# Predicting Better Binders to an Fe-S Oxidoreductase

The target is an Fe-S oxidoreductase, and the binder is a nanobody; each chain is numbered sequentially from its first residue.

Target sequence: MLSMKVIYNNIIPFPGFKAINMFGVLFVRKGCTMRETDINHEMIHTAQMKEMGYVLYYVWYLVEWLIKLAMLRDCHKAYRAVSFEREAYTYEPNLIYLDLRNKYAWREYIVKSKILKK

Starting nanobody: QVQLQESGGGLVQAGGSLKLSCTASGLVSRLNSMGWFRQIARKKREFVASINLRDGGINYLDSVKGRFIISRDDAKNTLYLQMNSLKPEDTAVYYCAATRLTIDVYDPEGWFYWGQGTQVTVSS

Predicted complex (target, then binder):
């Protein structure tokens, strides 16, 4: 079981943002507080990236986000509706989730939020 | 989540020895590294020693190399710091720390779990 690599720095992400996950390496601005659930959220994304070969993750994310944006007409709602994000937000409180996670678990979240909303 | 409890601090004369203990409880199987930091009043926390729980790698602050020995008892989930040849400049609050992350061990940021600290005072 590999630990997530985290780099504390003053360069990335841009000021005003706390952290960015780049290809499974988490860059955090110095002085920003990371909660356990924040770290777990990003570790779930790293698992998604690894199983998709990284590049495909980013391509799928963008395409799905654009589709959800066209349907929902709201950038934040589209972000929250992306399957990767829905899995991550659902399980971020569960700190042992990654020990139990099945490969490609995000696919269960592709269905639009109508099911979750209803 | 992990709880850390230090013990073993106290007052000792220069040249003496102390052994600090830190017992970890909770979800300890997820930890990547454990270590010790110290804080002299009004100064930043300073890295002292660490042990990587996955590969056994050990790091020390240069000023404590050869005097301090970090070790761990896996069966008891207890981290130790044997402090020998103590000097007055070693006087500080010593903190046990742990992390699930792979980080720059010398930087206190990224060490996610911290004990309450134990005072070590070295009199001249």
């Amino acid at each position: 079981m590999l630990s997530m690599k985290v780099i504390y720095n003053n360069i990335i992400p841009f000021p005003g943002f706390k952290a960015i996950n780049m290809f499974g390496v988490l860059f955090v601005r110095k002085g920003c507080t990371m909660r356990e659930t924040d770290i777990n959220h990003e570790m779930i994304h790293t698992a998604q990236m690894k199983e998709m070969g990284y590049v495909l993750y980013y391509v799928w994310y963008l395409v799905e986000w654009l589709i959800k944006l066209a349907m929902l007409r709201d950038c934040h709602k589209a972000y929250r509706a992306v399957s990767f994000e829905r899995e991550a937000y659902t399980y971020e409180p569960n700190l042992i989730y990654l020990d139990l996670r099945n490969k490609y678990a995000w696919r269960e979240y592709i269905v639009k939020s109508k099911i979750l909303k209803k | 989540q992990v709880q850390l409890q230090e013990s073993g601090g106290g007052l000792v004369q220069a040249g003496g020895s102390l052994k600090l203990s830190c017992t970890a409880s909770g979800l300890v199987s997820r930890l990547n590294s454990m270590g010790w930091f110290r804080q002299i009043a009004r100064k930043k926390r300073e890295f002292v020693a660490s042990i990587n729980l996955r590969d056994g790698g050990i790091n020390y602050l240069d000023s404590v190399k050869g005097r301090f020995i970090i070790s761990r008892d896996d069966a008891k989930n207890t981290l130790y710091l044997q402090m020998n040849s103590l000097k007055p400049e070693d006087t500080a609050v010593y903190y046990c720390a742990a992390t699930r992350l792979t980080i720059d061990v010398y930087d206190p940021e990224g060490w996610f779990y911290w004990g309450q600290g134990t005072q070590v005072t070295v009199s001249s």

The structures and binding effects described here are all computed, not measured.

## 1. N32Y

The first parent is the starting nanobody, and the parent is always the best design so far. N32 lies in CDR1. Does the replacement N32Y make a better or a poorer predicted binder?

Prediction: N32Y is a poorer predicted binder, so the parent is unchanged. In the parent, N32 packs against S3 in a loop of the target. The model does not place Y32 with confidence, so its contacts are unknown. Tyrosine is much larger than asparagine, and a crowded fit is one possible reason for the loss.

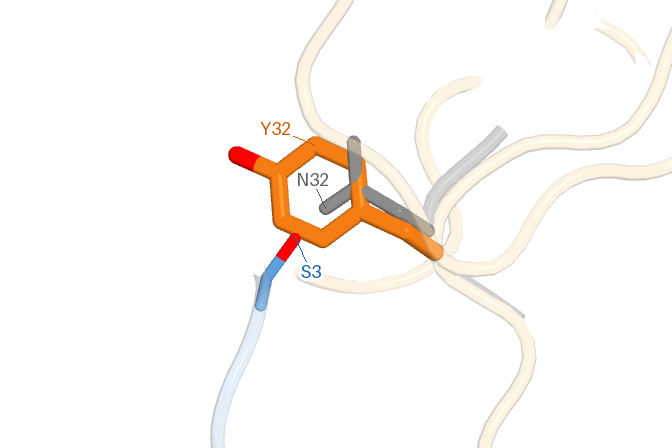
Close-up of N32Y with target residue S3, showing the old side chain in gray, the new one in orange and the target in blue. Here and below, any dashes link polar atoms that lie close in one sampled model; the text goes by what most predictions agree on, which may be fewer bonds.

## 2. T102E

T102 belongs to CDR3. What does exchanging this small polar residue for a negatively charged one do?

Prediction: there is a predicted loss, and T102 stays. T102 is well connected: it hydrogen-bonds to the target's S3, its backbone pairs with the backbones of M4 and V6, and it packs against K5. E102 has no reliable position in the model. Glutamate's charge is opposite to that of K5, which might have been expected to help, so the contacts do not explain the result.

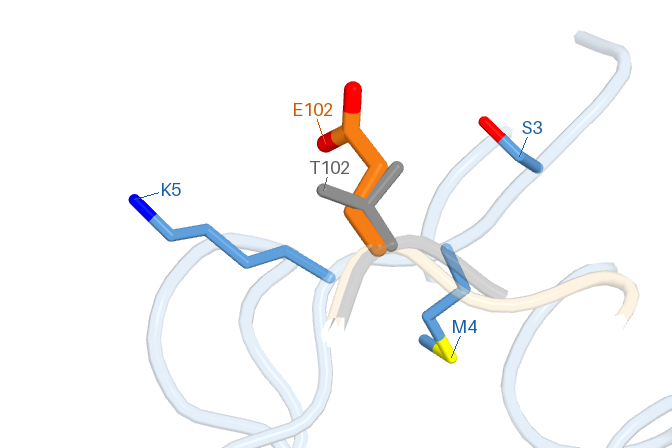
Close-up of T102E with target residues S3, M4 and K5.

## 3. E109L

E109 is also in CDR3. How does the design fare when this acidic residue becomes a nonpolar leucine?

Prediction: E109L is a poorer predicted binder and is not kept. The side chain of E109 hydrogen-bonds to the backbone of the target's G31, and it packs against Y8 and K30. L109 is not confidently placed. A likely reason for the loss is that leucine can neither make that hydrogen bond nor offer a negative charge to the positive K30.

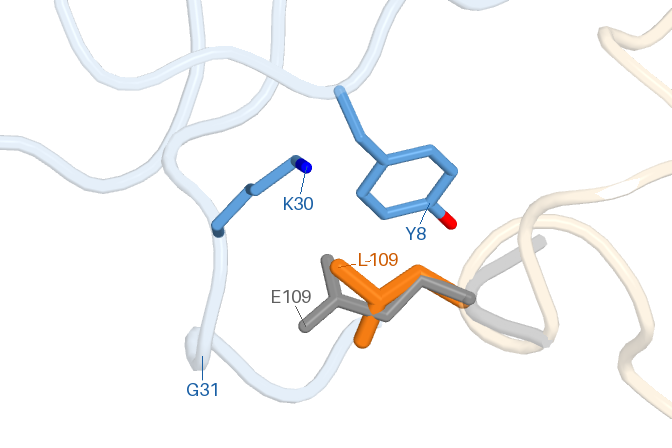
Close-up of E109L, laid onto the earlier design's pose, with target residues Y8, K30 and G31.

## 4. R54I with G110F

Two replacements arrive together: R54I in CDR2 and G110F in CDR3. Is the pair an improvement on the parent?

Prediction: the pair gives a predicted loss, and neither replacement is carried forward. R54 hydrogen-bonds through its side chain to the backbone of the target's M1, while G110 only grazes Y8. Neither new residue has a dependable position. Isoleucine's side chain cannot form hydrogen bonds, which may contribute, but this trial cannot divide the loss between the two changes.

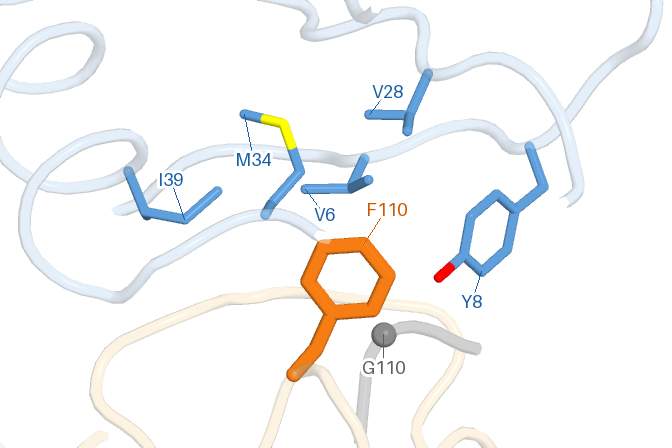
Close-up of G110F with target residues V6, Y8, V28, M34 and I39.

## 5. L101I

L101 is a nonpolar CDR3 residue. Does it matter if leucine is swapped for isoleucine, a side chain of the same size and similar polarity?

Prediction: it does, since L101I is a poorer predicted binder. The parent keeps L101, which packs against V6 on a target strand and I39 on a helix. The pose of I101 is uncertain. Both residues are nonpolar, so polarity does not account for the loss, and the contacts offer no other explanation.

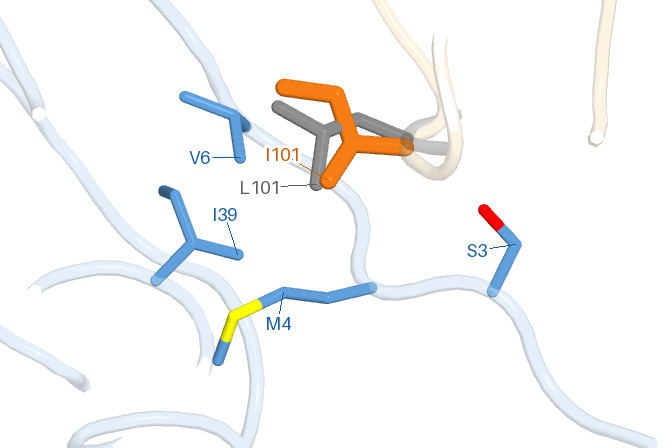
Close-up of L101I with target residues S3, M4, V6 and I39.

## 6. G110F

Here G110F is made alone, with R54 left in place. What does the phenylalanine do by itself?

Prediction: G110F alone also brings a predicted loss, and G110 remains in the parent. The glycine has only a slight contact with the target's Y8, and the model gives no trustworthy placement for F110. The large ring may be hard to fit where glycine has no side chain at all. Because this replacement loses by itself, the previous trial says little about R54I.

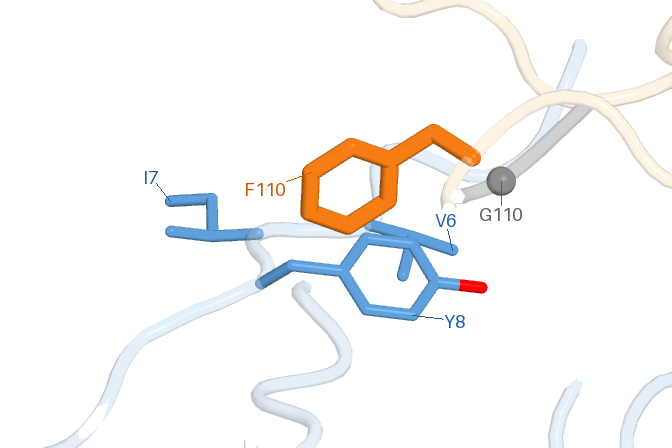
Close-up of G110F, laid onto the earlier design's pose, with target residues V6, I7 and Y8.

## 7. I103M

I103 is another nonpolar CDR3 residue. Would the longer, more flexible methionine serve better?

Prediction: no, I103M is a poorer predicted binder, and the parent is still the starting nanobody. I103 touches the target's V6 and Y8 only lightly, and M103 cannot be located with confidence. With such slight contacts before and none established after, the interface does not explain the loss.

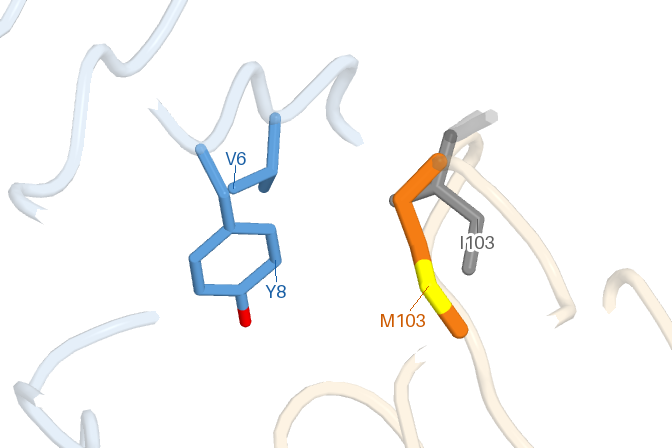
Close-up of I103M with target residues V6 and Y8.

## 8. R30I

R30 is a positively charged residue in CDR1. What happens when a nonpolar isoleucine replaces it?

Prediction: R30I is a better predicted binder and becomes the new parent. The change gives up a salt bridge with the target's D99 and packing against M1. I30 itself makes only light contact with L95 and I96. Elsewhere, Q1 now packs against L95, and R100 gains a hydrogen bond to N40 and packing against M43, while F112 loses M34. A plausible reason is that isoleucine suits the nonpolar L95 and I96 better than a charged side chain does.

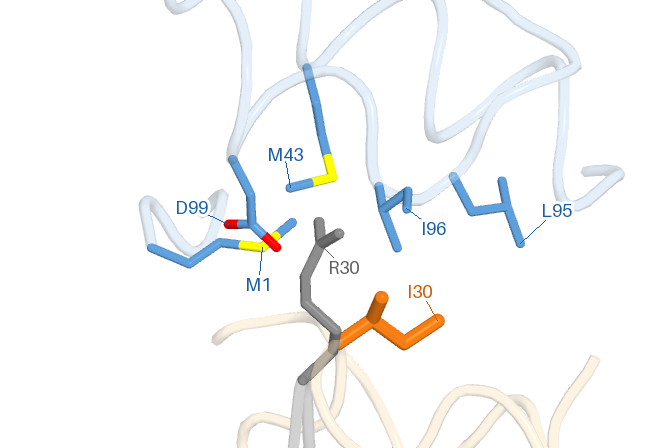
Close-up of R30I with target residues M1, M43, L95, I96 and D99.

## 9. L27M with L101N

The parent now carries I30. Two replacements are made in it: L27M in CDR1 and L101N in CDR3. Do they help or hurt?

Prediction: they hurt, with a large predicted loss, and both leucines stay. L27 packs against the target's L95, and L101 against V6 and I39. The model is unsure of both new side chains. Asparagine is polar and probably poorly suited to the nonpolar V6 and I39, but the share due to L27M cannot be separated.

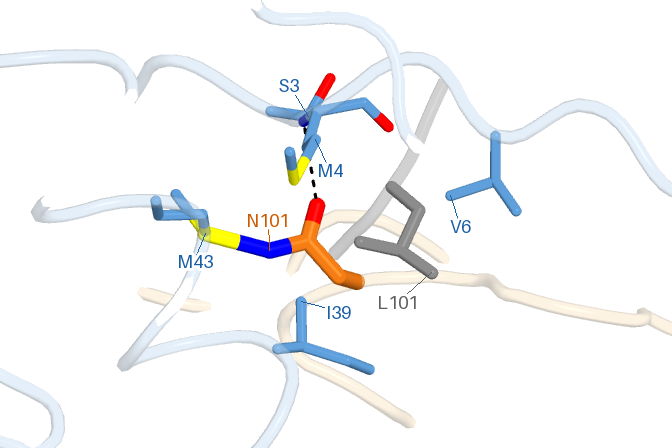
Close-up of L101N with target residues S3, M4, V6, I39 and M43.

## 10. N32Y with L101V

N32Y returns, now beside I30 and joined by L101V. Does the pair beat the parent?

Prediction: yes, the pair is a better predicted binder, and both replacements are carried forward. Y32 packs against the target's S3, as N32 does. V101 keeps V6, exchanging I39 for M4. R100 now packs against I39 but loses its backbone hydrogen bond to S3, and F112 regains M34. Valine is still nonpolar, which plausibly suits V6. N32Y loses when made alone in the starting design, and L101V has no trial of its own, so the credit belongs to the combination.

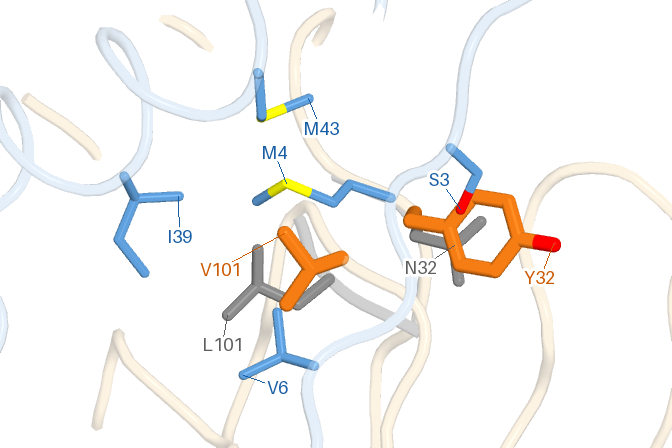
Close-up of L101V and N32Y with target residues S3, M4, V6, I39 and M43.

## 11. Y32G with F112G

The parent now holds I30, Y32 and V101. What follows if two aromatic residues, Y32 in CDR1 and F112 in CDR3, both become glycine?

Prediction: a large predicted loss follows, and the parent keeps both aromatics. Y32 packs against the target's S3, and F112 against M34, R35 and E36. Neither glycine is confidently positioned, but glycine has no side chain with which to replace that packing, which probably explains the loss. How much each position contributes remains open.

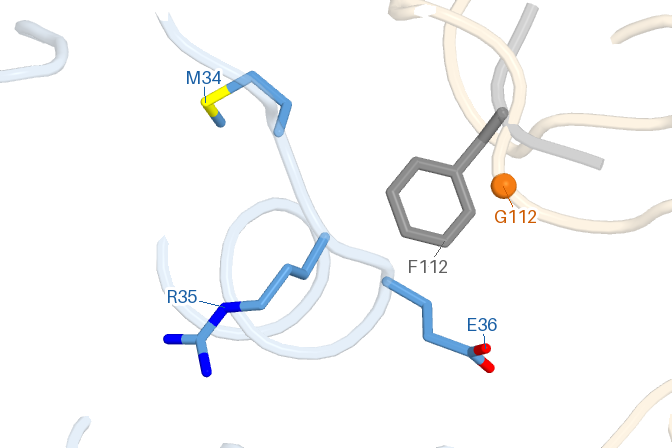
Close-up of F112G with target residues M34, R35 and E36.

## 12. R100Y with V101Y

Neighbouring CDR3 residues R100 and V101 both become tyrosine. Do two aromatic rings improve the design?

Prediction: they make a far poorer predicted binder, and neither is kept. R100 hydrogen-bonds to the target's N40 and to the backbone of L95, and packs against I39 and M43; V101 packs against M4 and V6. Both tyrosines lack a reliable pose. Tyrosine has fewer hydrogen-bonding groups than arginine and is much bulkier than valine, so either change could be costly.

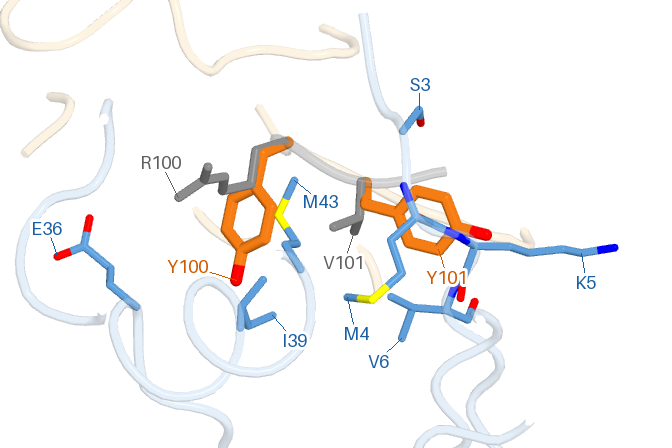
Close-up of R100Y and V101Y, laid onto the earlier design's pose, with target residues S3, M4, K5, V6, E36, I39 and M43.

## 13. T102R

Position 102 is revisited, this time with a positive charge. Is T102R better or poorer than the parent?

Prediction: T102R is a better predicted binder, and R102 joins the parent. The residue keeps every contact that T102 has: the hydrogen bond to the target's S3, the backbone pairing with M4 and V6, and the packing against K5. Nearby, R100 loses its packing on I39 and V101 its packing on M4. Arginine and K5 are both positive, so simple charge would not favor this change, and the contacts leave the gain unexplained.

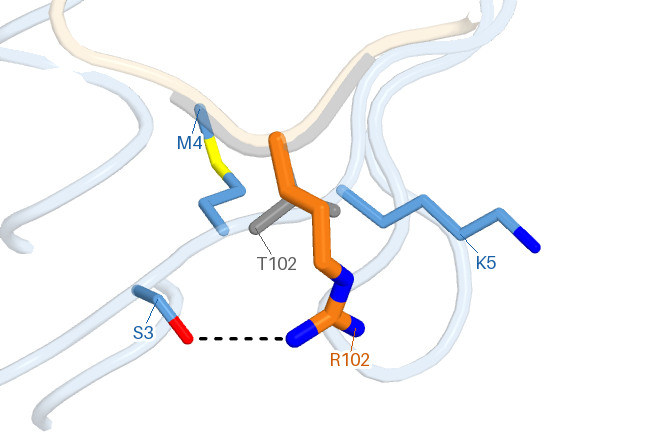
Close-up of T102R with target residues S3, M4 and K5.

## 14. R100V with V101Y

The parent now has I30, Y32, V101 and R102. V101Y is made again, this time with R100V. How does this pair do?

Prediction: it gives a large predicted loss, so R100 and V101 remain. R100 hydrogen-bonds to the target's N40 and to the backbone of L95 and packs against M43, while V101 packs against V6. Neither replacement is placed with confidence. Valine's side chain cannot make hydrogen bonds, a likely part of the cost, though V101Y may add its own.

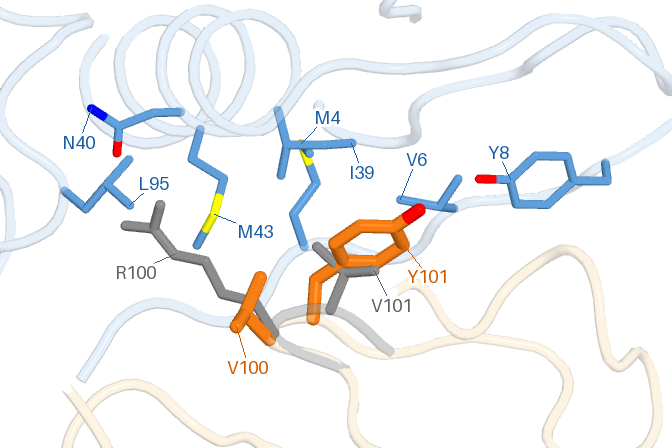
Close-up of V101Y and R100V, laid onto the earlier design's pose, with target residues M4, V6, Y8, I39, N40, M43 and L95.

## 15. R102E with G110F

Two replacements seen earlier, glutamate at 102 and phenylalanine at 110, now meet in the current parent. What is the result?

Prediction: the pair is a far poorer predicted binder, and neither is kept. E102 retains the backbone pairing with the target's M4 and V6 and the packing on K5, but loses the hydrogen bond to S3. F110 packs against Y8, and F112 gains I39, yet E109 loses Y8, K30 and its hydrogen bond to the backbone of G31. The bulky F110 may displace E109, its neighbour, but the effects of the two changes cannot be separated.

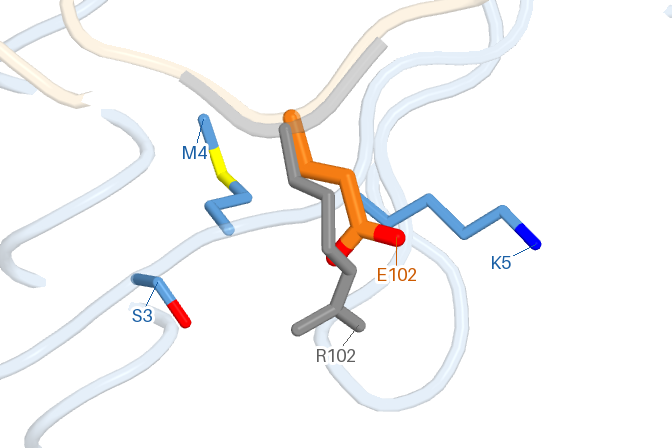
Close-up of R102E with target residues S3, M4 and K5.

## 16. I103S

I103 is tested once more, with small, polar serine in its place. Does the parent improve?

Prediction: I103S is a poorer predicted binder, and I103 stays. The contacts seem to point the other way: I103 barely reaches the target's V6, whereas S103 packs against it, E109 gains a backbone hydrogen bond to Y8, and F112 gains I39. The contacts therefore do not explain the loss, and more of them do not guarantee a better prediction.

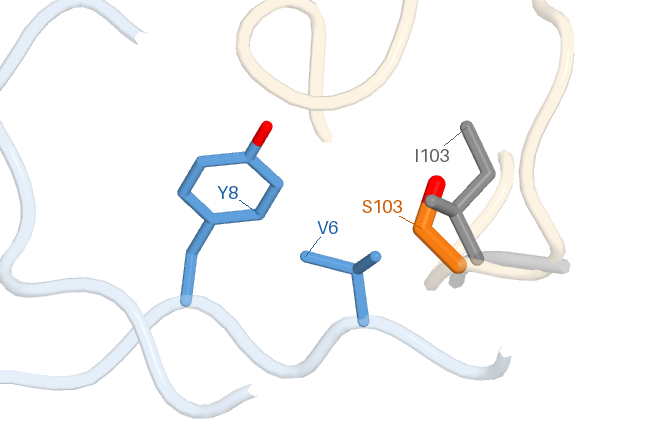
Close-up of I103S with target residues V6 and Y8.

## The best design

The overall best is the parent that emerges from trial 13, carrying R30I, N32Y, L101V and T102R. It is a far better predicted binder than the starting nanobody.

Final nanobody: QVQLQESGGGLVQAGGSLKLSCTASGLVSILYSMGWFRQIARKKREFVASINLRDGGINYLDSVKGRFIISRDDAKNTLYLQMNSLKPEDTAVYYCAATRVRIDVYDPEGWFYWGQGTQVTVSS

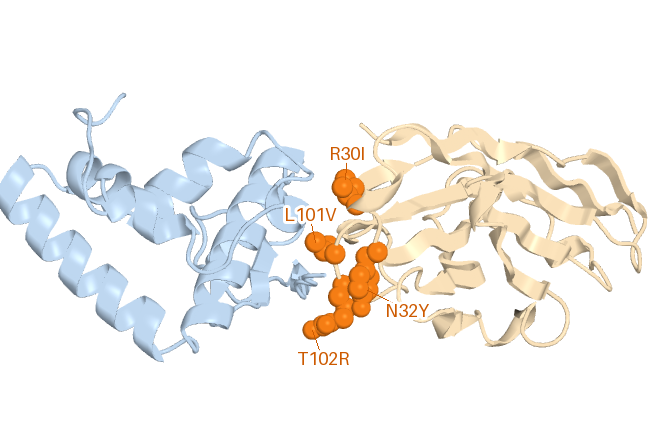
The whole final complex, with the target in pale blue, the binder in pale orange and the side chains that differ from the start as orange spheres.

## What this target wants from a binder

The predictions favor a nonpolar CDR1 edge facing the target's L95. Isoleucine at 30 is preferred to arginine even though a salt bridge is lost, and L27 packs on the same residue. Tyrosine at 32 is favored only alongside I30 and V101; alone in the starting design it loses.

In CDR3, R100 is worth keeping for its hydrogen bonds to N40 and to the backbone of L95. Tyrosine and valine both accompany large losses there, though always with V101Y. Position 101 calls for a modest nonpolar side chain against V6. Valine is in the best design, while isoleucine loses in the starting one, and asparagine and tyrosine appear only in pairs that fare far worse. At 102, arginine is favored and glutamate is not, for reasons that neither the contacts nor simple charge make clear.

E109 should stay acidic to serve K30 and the backbone of G31, and D107 also forms a salt bridge with K30. G110 should stay small, as phenylalanine loses alone and in both pairs. I103 is best left alone, since methionine and serine both lose. F112 supplies packing against M34, R35 and E36, and removing it together with Y32 is very costly. Y113, never varied, packs against E36 and hydrogen-bonds to it.

The predictions therefore advise against bulk at 110, polarity at 101 and the loss of the hydrogen-bonding side chains at 100 and 109.